The target is a bacterial type II toxin-antitoxin system RelE/ParE family toxin.

Toxin sequence: MTRPILRPRAEDDLVERTRYYRAEGGSDLGERFFNTAIGALDAIGRMPGAGSPRVGEMCGIDGLRVRRVPDFPCGWFYFVAGDRVDVVRLLDDAQDIAAILADIEQP

Starting nanobody sequence, numbered sequentially along the chain: EVQLVESGGGLVQPGRSLTLSCAASGFLSDFIVLGWYRQAPGKQRELVAAIFRHGTLYADSVKGRFTISRDNAKNSIYLQMNSLRPEDTALYYCAAHGIGSGKLAYWGQGTQVTVSS

The predicted pose of the binder on its target:
């Protein structure tokens, strides 16, 4: 099992999205999002190779994988680098993903 | 397997302070998120505070009054609760989220905090 390590920006993304859902649907929705997003990180740790390479392939970012947060329109973006998982962002489907990823420091 | 044991709860008057502690049998530094939740009678469990490697998240109802912290050397997390109010009355749980066992979260048994005049 490979331990995911969140970059500071990925932590900020989680906090911001949790607050967003809290504002949209109250504390129950915010907490459901928070717990579901953490569950997706745990799943990445168990099966790091199961995340989709499609966005990385489309954007020319070697090794980038995406694991979706179930029931929410967002996903964790990460690299598997040797024996670790480097979690770089949590991004919403509506964001300009290619523009955001252009600035990502690769491991 | 990680086991979490909370302590520090009790009966206090409004405006007073308590510090909750959570000792772990495993390495807390290996978890992505550590946190405190609470559940009042007849209510759903709610997040109170979470701590990451670099940041924190607080429920709006406790922001400015409660502080989560951790001490990796003592394998423990803490919740400093200041300016306590009757609505803070609940069973407080610590939780550890993430990797190592296939479980979504590890939970303690809880420690009761009662705030009444």
């Amino acid at each position: 099992m490979t331990r995911p390590i969140l970059r500071p920006r990925a932590e900020d993304d989680l906090v911001e999205r949790t607050r967003y859902y809290r504002a949209e649907g109250g504390s129950d929705l915010g907490e459901r999002f928070f717990n579901t997003a953490i569950g997706a990180l745990d799943a990445i740790g168990r099966m790091p190779g199961a995340g989709s390479p499609r966005v990385g392939e489309m954007c020319g970012i070697d090794g980038l994988r995406v694991r979706r947060v179930p029931d929410f329109p967002c996903g964790w973006f990460y690299f598997v680098a040797g024996d670790r998982v480097d979690v770089v962002r949590l991004l919403d489907d509506a964001q300009d993903i290619a523009a955001i990823l252009a600035d990502i420091e690769q491991p | 397997e990680v086991q979490l044991v909370e302590s520090g709860g009790g009966l206090v008057q409004p405006g007073r302070s308590l510090t909750l502690s959570c000792a772990a049998s495993g390495f807390l530094s290996d978890f992505i998120v550590l946190g405190w939740y609470r559940q009042a009678p007849g209510k759903q469990r709610e997040l109170v505070a979470a701590i990451f490697r670099h940041g924190t998240l607080y429920a709006d109802s406790v922001k400015g009054r409660f502080t989560i912290s951790r001490d990796n050397a003592k394998n423990s997390i803490y919740l400093q609760m200041n300016s306590l109010r009757p609505e803070d009355t609940a069973l407080y749980y610590c939780a550890a989220h993430g990797i190592g066992s296939g479980k979504l979260a590890y939970w303690g048994q809880g420690t009761q905090v009662t705030v009444s005049s």

All structures, and all judgments of whether a replacement helps, harms or maintains binding, are computed rather than measured.

## Trial 1

The starting nanobody, the first parent, receives p.Ala50Lys + p.Gly55Lys in CDR2. Ala50 grazes toxin Phe34, and the Gly55 backbone hydrogen-bonds to toxin Glu11. Predicted affinity is essentially unchanged, and the parent stays. Lys50 pairs with toxin Glu31 and Lys55 with toxin Asp12, but these salt bridges may only repay the cost of desolvating their charges.

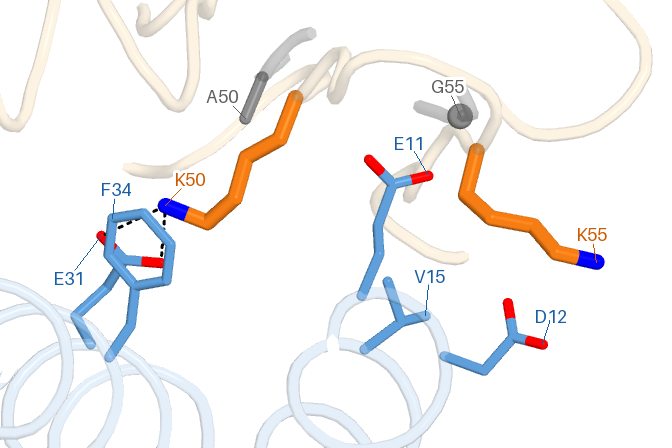
Nanobody replacements p.Ala50Lys + p.Gly55Lys (old side chains gray, new orange) are shown with toxin Glu11, Asp12, Val15, Glu31 and Phe34 (blue). The close-ups each come from a single predicted structure, whose polar contacts are dashed; only those that persist from model to model count as bonds in the text.

## Trial 2

In p.Val33Ala + p.Ile99Ser, CDR1 loses a valine resting on toxin Ile38, and CDR3 an isoleucine brushing toxin Met1, Thr2 and Asp42. The variant ranks about level with the parent, which is retained. Both smaller residues make only faint contact, suggesting that neither original side chain is essential.

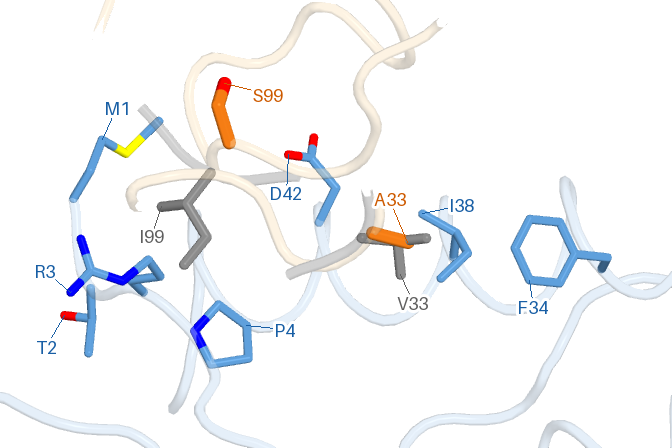
The replacements p.Val33Ala + p.Ile99Ser appear with toxin Met1, Thr2, Phe34, Ile38 and Asp42.

## Trial 3

The pair p.Val33Leu + p.His54Arg alters the same valine and a CDR2 histidine that lies against toxin Pro8 and hydrogen-bonds to toxin Glu11. It ranks far worse. No reliable binding geometry emerges; arginine may fail to reproduce the compact ring's contacts, though the leucine could also be responsible.

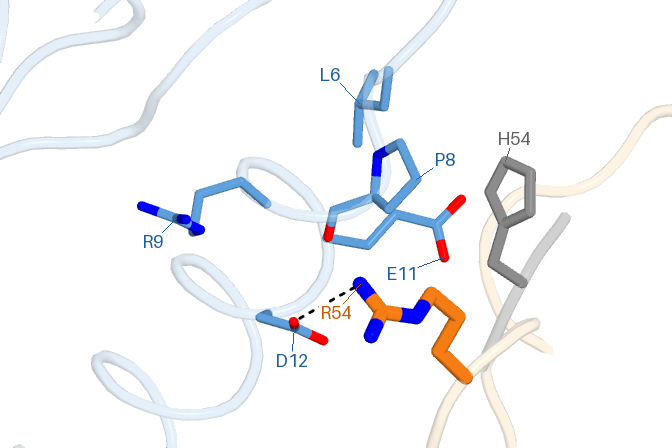
The replacement p.His54Arg is shown with toxin Leu6, Pro8 and Glu11.

## Trial 4

Both residues changed by p.Val33Ala + p.His97Lys lean on toxin Ile38. Predicted affinity is lower. Lys97 hydrogen-bonds to toxin Asn35, but neither new residue covers toxin Ile38, and framework Asp60 loses its salt bridge to toxin Arg22. Since Ala33 is tolerated in trial 2, the lysine or the combined loss of packing is the likelier cause.

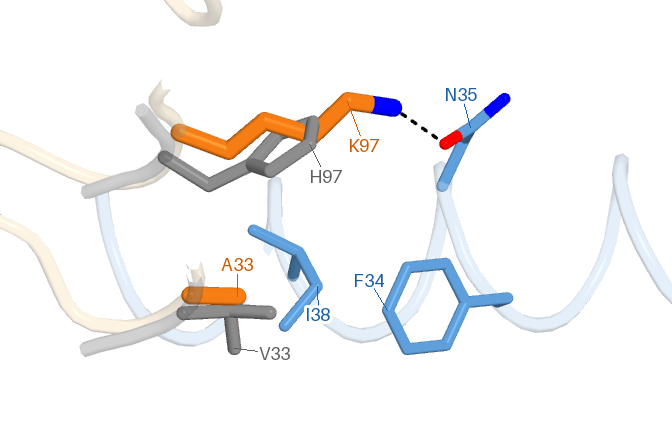
Toxin Phe34, Asn35 and Ile38 accompany p.Val33Ala + p.His97Lys.

## Trial 5

The CDR3 replacements p.Gly100Tyr + p.Gly102Glu add side chains where glycines skim toxin Met1 and Arg46, respectively. The variant underperforms in silico. Tyr100 gains packing and hydrogen bonds along the toxin's first three residues, so the contacts do not explain the decline. The loop may need glycine's conformational freedom.

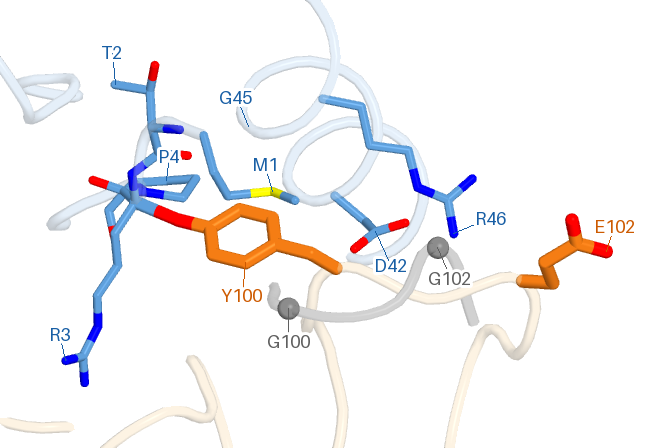
The replacements p.Gly100Tyr + p.Gly102Glu appear with toxin Met1, Thr2, Arg3, Asp42 and Arg46.

## Trial 6

The pair p.Ala50Met + p.Phe52Arg changes the alanine near toxin Phe34 and a CDR2 ring seated on toxin Glu11, Leu14, Val15 and Phe34. It is predicted to destabilize the complex severely. The nanobody cannot be placed with confidence, perhaps because a charge meets a largely hydrophobic patch or because Met50 crowds it.

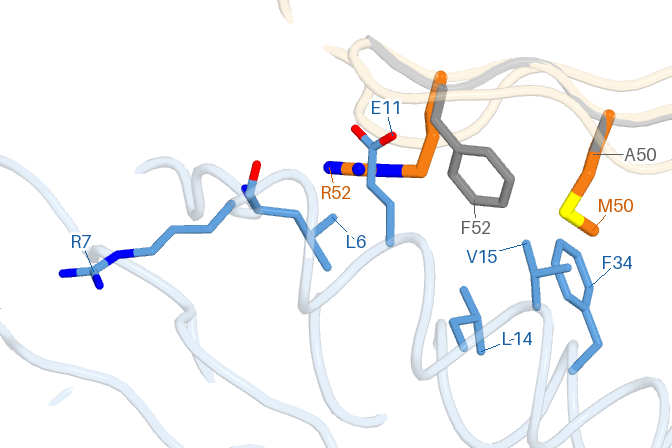
Overlaid on the parent's pose, p.Ala50Met + p.Phe52Arg is shown with toxin Glu11, Leu14, Val15 and Phe34.

## Trial 7

This trial makes p.Ile32Tyr + p.Gly98Asn. Ile32 in CDR1 nestles against toxin Pro4, Leu6 and Leu41, while Gly98 just reaches toxin Asp42. The pair is predicted to diminish binding. Neither new residue holds a steady contact, and the lost aliphatic packing is a plausible cause, although the replacements are not separated.

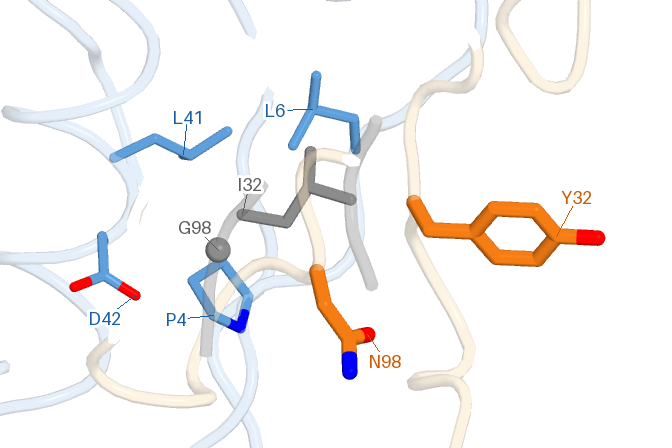
Toxin Pro4, Leu6, Leu41 and Asp42 are drawn with p.Ile32Tyr + p.Gly98Asn.

## Trial 8

Alone, p.Val33Trp enlarges the side chain resting on toxin Ile38. Predicted affinity is much lower. The modelled complex has no dependable arrangement, which suggests that the indole lacks room among this parent's surrounding residues.

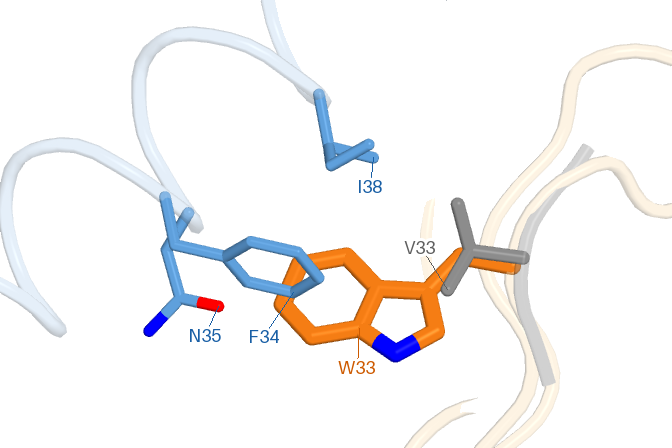
The replacement p.Val33Trp is superimposed on the parent's pose beside toxin Phe34, Asn35 and Ile38.

## Trial 9

The pair p.Gly55Arg + p.Leu104Asn changes the glycine bonded to toxin Glu11 and a CDR3 leucine lightly touching toxin Asn35, Ile38 and Gly39. The ranking hardly moves, and the parent stays. Arg55 keeps the backbone bond and adds a salt bridge to toxin Asp12, which, as in trial 1, appears to offer little.

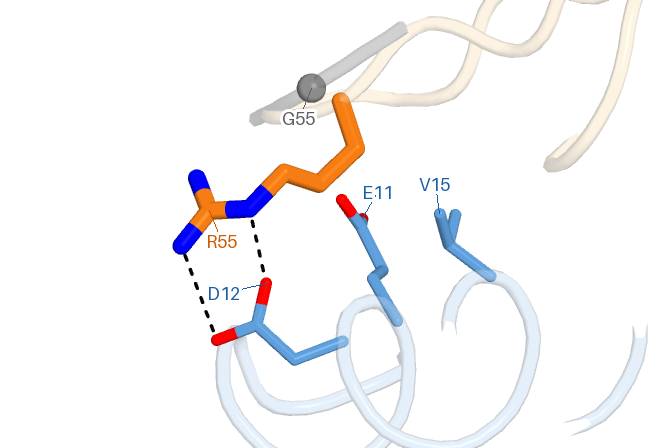
The replacement p.Gly55Arg appears with toxin Glu11, Asp12 and Val15.

## Trial 10

In p.Asp30Trp + p.Phe52Asn, a CDR1 aspartate marginally contacting toxin Arg3 changes along with the ring on toxin Leu14, Val15 and Phe34. The variant underperforms badly in silico. Its placement is uncertain; asparagine is probably too small and polar for that patch, but Trp30 may contribute.

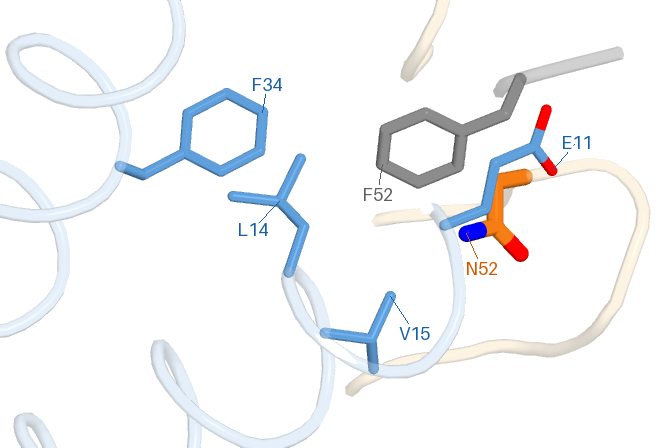
Toxin Glu11, Leu14, Val15 and Phe34 are shown with p.Phe52Asn.

## Trial 11

The replacements p.Arg53Ile + p.Gly100Val affect a CDR2 arginine whose backbone bonds to toxin Glu11 and the glycine near toxin Met1. The design ranks worse. Ile53 preserves the bond, Val100 has no lasting contact, and nanobody Val33 and Leu57 slip off toxin Ile38 and Val15, respectively. Either replacement might shift how the loops sit.

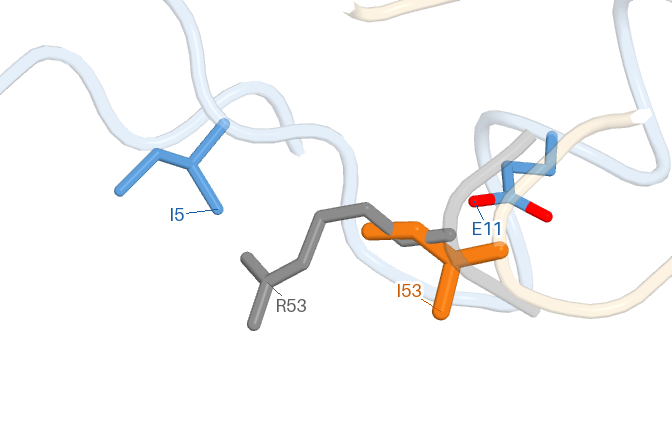
The replacement p.Arg53Ile is drawn with toxin Ile5 and Glu11.

## Trial 12

With p.Phe52His, only the ring on toxin Glu11, Leu14, Val15 and Phe34 changes. This is predicted to diminish binding sharply. No trustworthy pose results. Together with trials 6 and 10, this implies that position 52 needs a nonpolar side chain, and that aromaticity alone is insufficient.

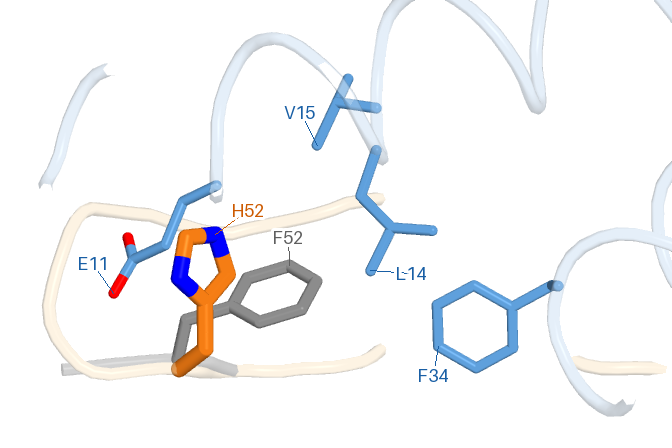
Laid onto the parent's pose, p.Phe52His appears with toxin Glu11, Leu14, Val15 and Phe34.

## Trial 13

The replacement p.Tyr58Gln exchanges a CDR2 tyrosine in glancing contact with toxin Arg22. Predicted affinity is lower. The Gln58 backbone hydrogen-bonds to that arginine, but neighboring Leu57 loses its packing against toxin Val15. The tyrosine may help position this stretch of the nanobody.

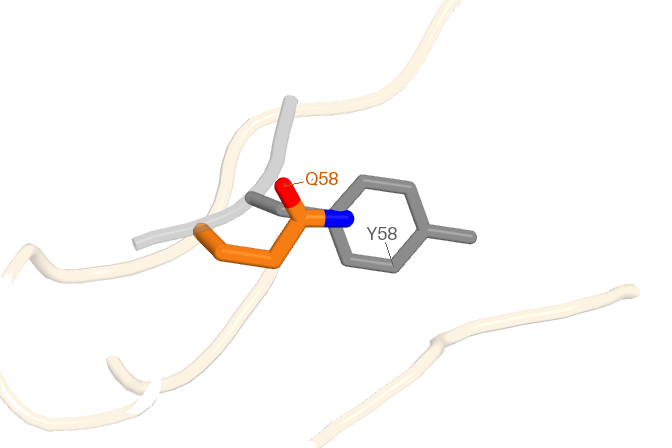
The replacement p.Tyr58Gln is shown with no toxin residue near enough to draw.

## Trial 14

The pair p.Phe52Met + p.Leu57Asp changes two CDR2 residues that share toxin Val15 and Phe34. Phe52 also touches toxin Glu11 and Leu14, and Leu57 touches toxin Thr18. The variant outperforms in silico and becomes the parent.

Met52 lies against toxin Glu11 and Val15, while Asp57 retains contact with that valine and forms a salt bridge to toxin Arg19. Nanobody Val33 moves from toxin Ile38 to Phe34, and framework Gln44 and Arg45 gain polar contacts with toxin Asp28 and Glu31, respectively. A flexible hydrophobe and a complementary charge may together reseat the nanobody.

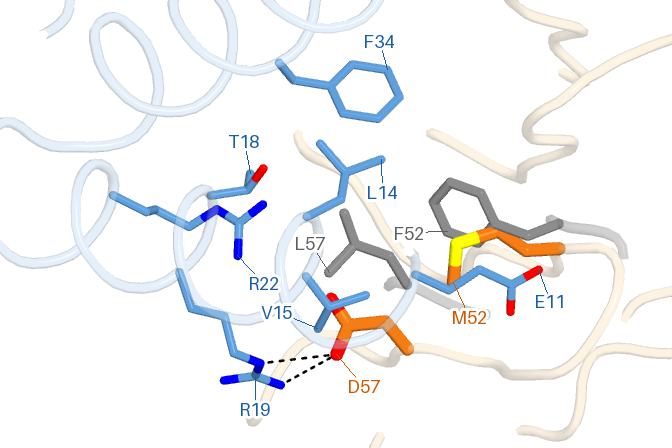
The replacements p.Phe52Met + p.Leu57Asp appear with toxin Glu11, Leu14, Val15, Thr18, Arg19 and Phe34.

## Trial 15

In CDR3, p.Ile99Gly removes a side chain that now only grazes toxin Asp42. The replacement is predicted to stabilize the complex and is carried forward. Gly99 is equally peripheral, and nanobody Leu104 loses contact with that aspartate, so the contacts offer no explanation. Relief of loop strain is one possibility.

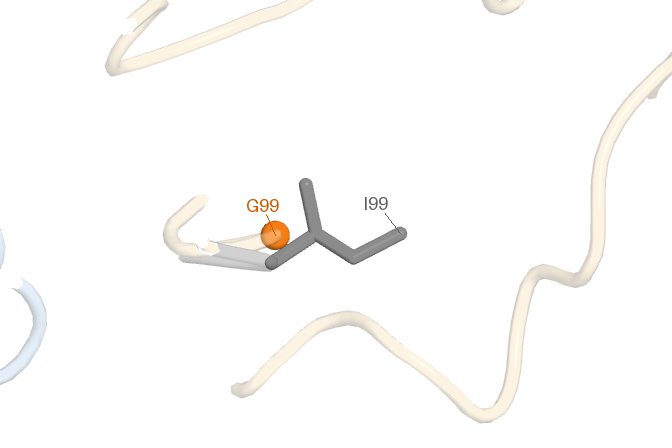
The replacement p.Ile99Gly is shown without toxin residues, none being within drawing range.

## Trial 16

The replacement p.Asp57Met exchanges the aspartate that touches toxin Val15 and pairs with toxin Arg19. It ranks far worse. Met57 covers toxin Val15, Thr18 and Phe34, as leucine originally does, but the salt bridge disappears and nanobody Met52 and His54 lose contacts. The charge pair probably anchors CDR2 better than additional hydrophobic packing does.

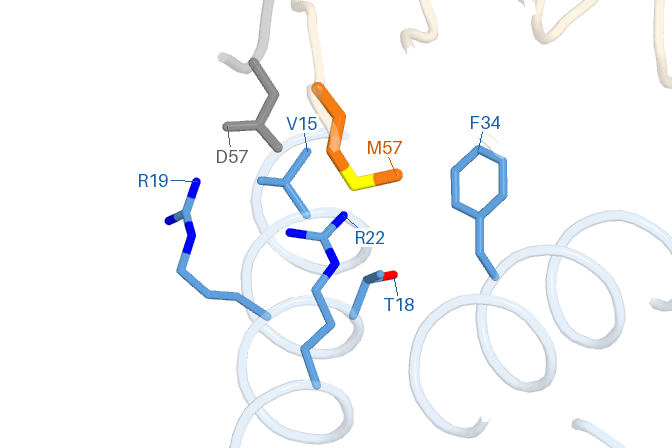
Toxin Val15, Thr18, Arg19 and Phe34 are drawn with p.Asp57Met.

## Trial 17

The pair p.Val33Trp + p.His97Tyr enlarges two residues that both rest on toxin Phe34 in this parent. It is predicted to boost binding, and both replacements are kept. Trp33 spans toxin Leu14, Val15 and Phe34, while Tyr97 stays on that phenylalanine.

The same tryptophan is strongly disfavored in trial 8, where nanobody Phe52 is still present. Met52 plausibly leaves hydrophobic surface free for the indole, although Tyr97 and the other retained replacements may also matter.

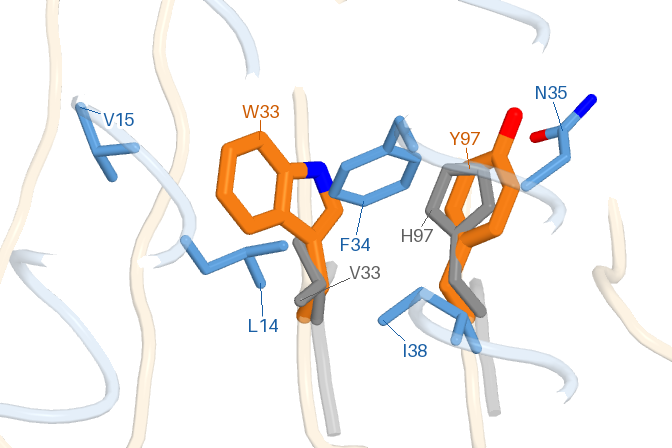
The replacements p.Val33Trp + p.His97Tyr appear with toxin Leu14, Val15, Phe34, Asn35 and Ile38.

## Trial 18

The reversion p.Met52Phe restores the original ring where methionine contacts toxin Glu11 and Val15. Predicted affinity is far lower. Phe52 touches the same residues, but nanobody Arg53 loses toxin Ile5, and nanobody His54 loses toxin Leu6 and Arg7. The rigid ring may compete with Trp33 for space and displace CDR2.

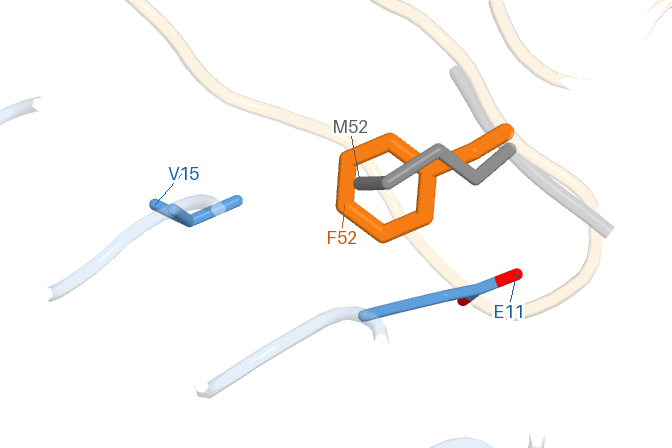
The replacement p.Met52Phe is shown with toxin Glu11 and Val15.

## Trial 19

With p.Asp57Glu, the acidic side chain contacting toxin Val15 and Arg19 grows by one methylene. The change is predicted to destabilize the complex greatly. No well-defined pose is found. Because the charge is conserved, the position appears to depend on aspartate's shorter reach.

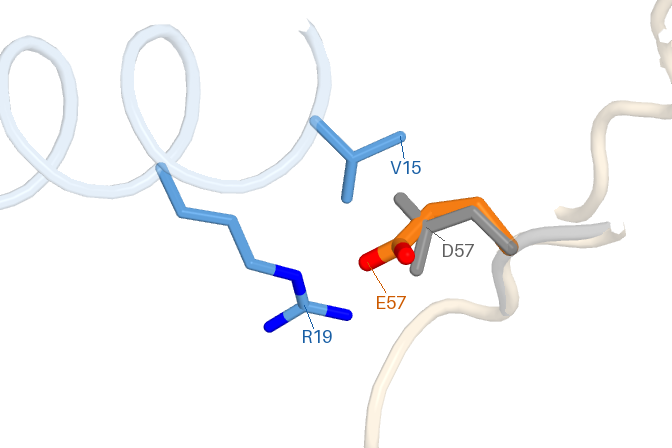
Overlaid on the parent's pose, p.Asp57Glu appears with toxin Val15 and Arg19.

## Final design and target preferences

The best design comes from trial 17 and carries p.Val33Trp + p.Phe52Met + p.Leu57Asp + p.His97Tyr + p.Ile99Gly. It ranks far better than the starting nanobody, and its interface is predicted with confidence.

Final sequence: EVQLVESGGGLVQPGRSLTLSCAASGFLSDFIWLGWYRQAPGKQRELVAAIMRHGTDYADSVKGRFTISRDNAKNSIYLQMNSLRPEDTALYYCAAYGGGSGKLAYWGQGTQVTVSS

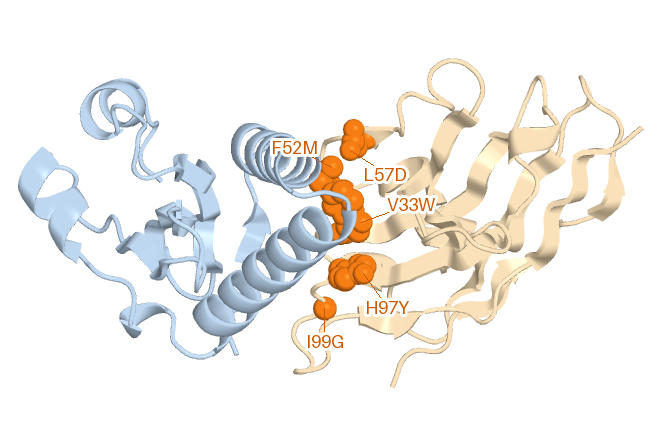
The final complex shows the toxin in pale blue and the nanobody in pale orange, with side chains that differ from the start as orange spheres.

The predictions favor nonpolar coverage of the helical surface formed by toxin Leu14, Val15 and Phe34, supplied by a large aromatic at nanobody position 33, a flexible methionine at 52 and a ring at 97. Beside this patch, they favor a short acidic residue at 57 facing toxin Arg19, which nanobody Asp60 and the Tyr58 backbone also engage.

The favored design keeps aliphatic Ile32 against toxin Leu6 and Leu41, and holds toxin Glu11 through nanobody His54 and the backbone of positions 53 to 55. In CDR3, glycine is preferred to isoleucine at 99, and variants that replace the glycines at 98, 100 or 102 all rank worse, though none isolates the effect.

The predictions argue against polar residues at 52, methionine or glutamate at 57, glutamine at 58, and tryptophan at 33 combined with phenylalanine at 52. Adding positive charge opposite toxin Asp12 brings no evident gain in predicted binding.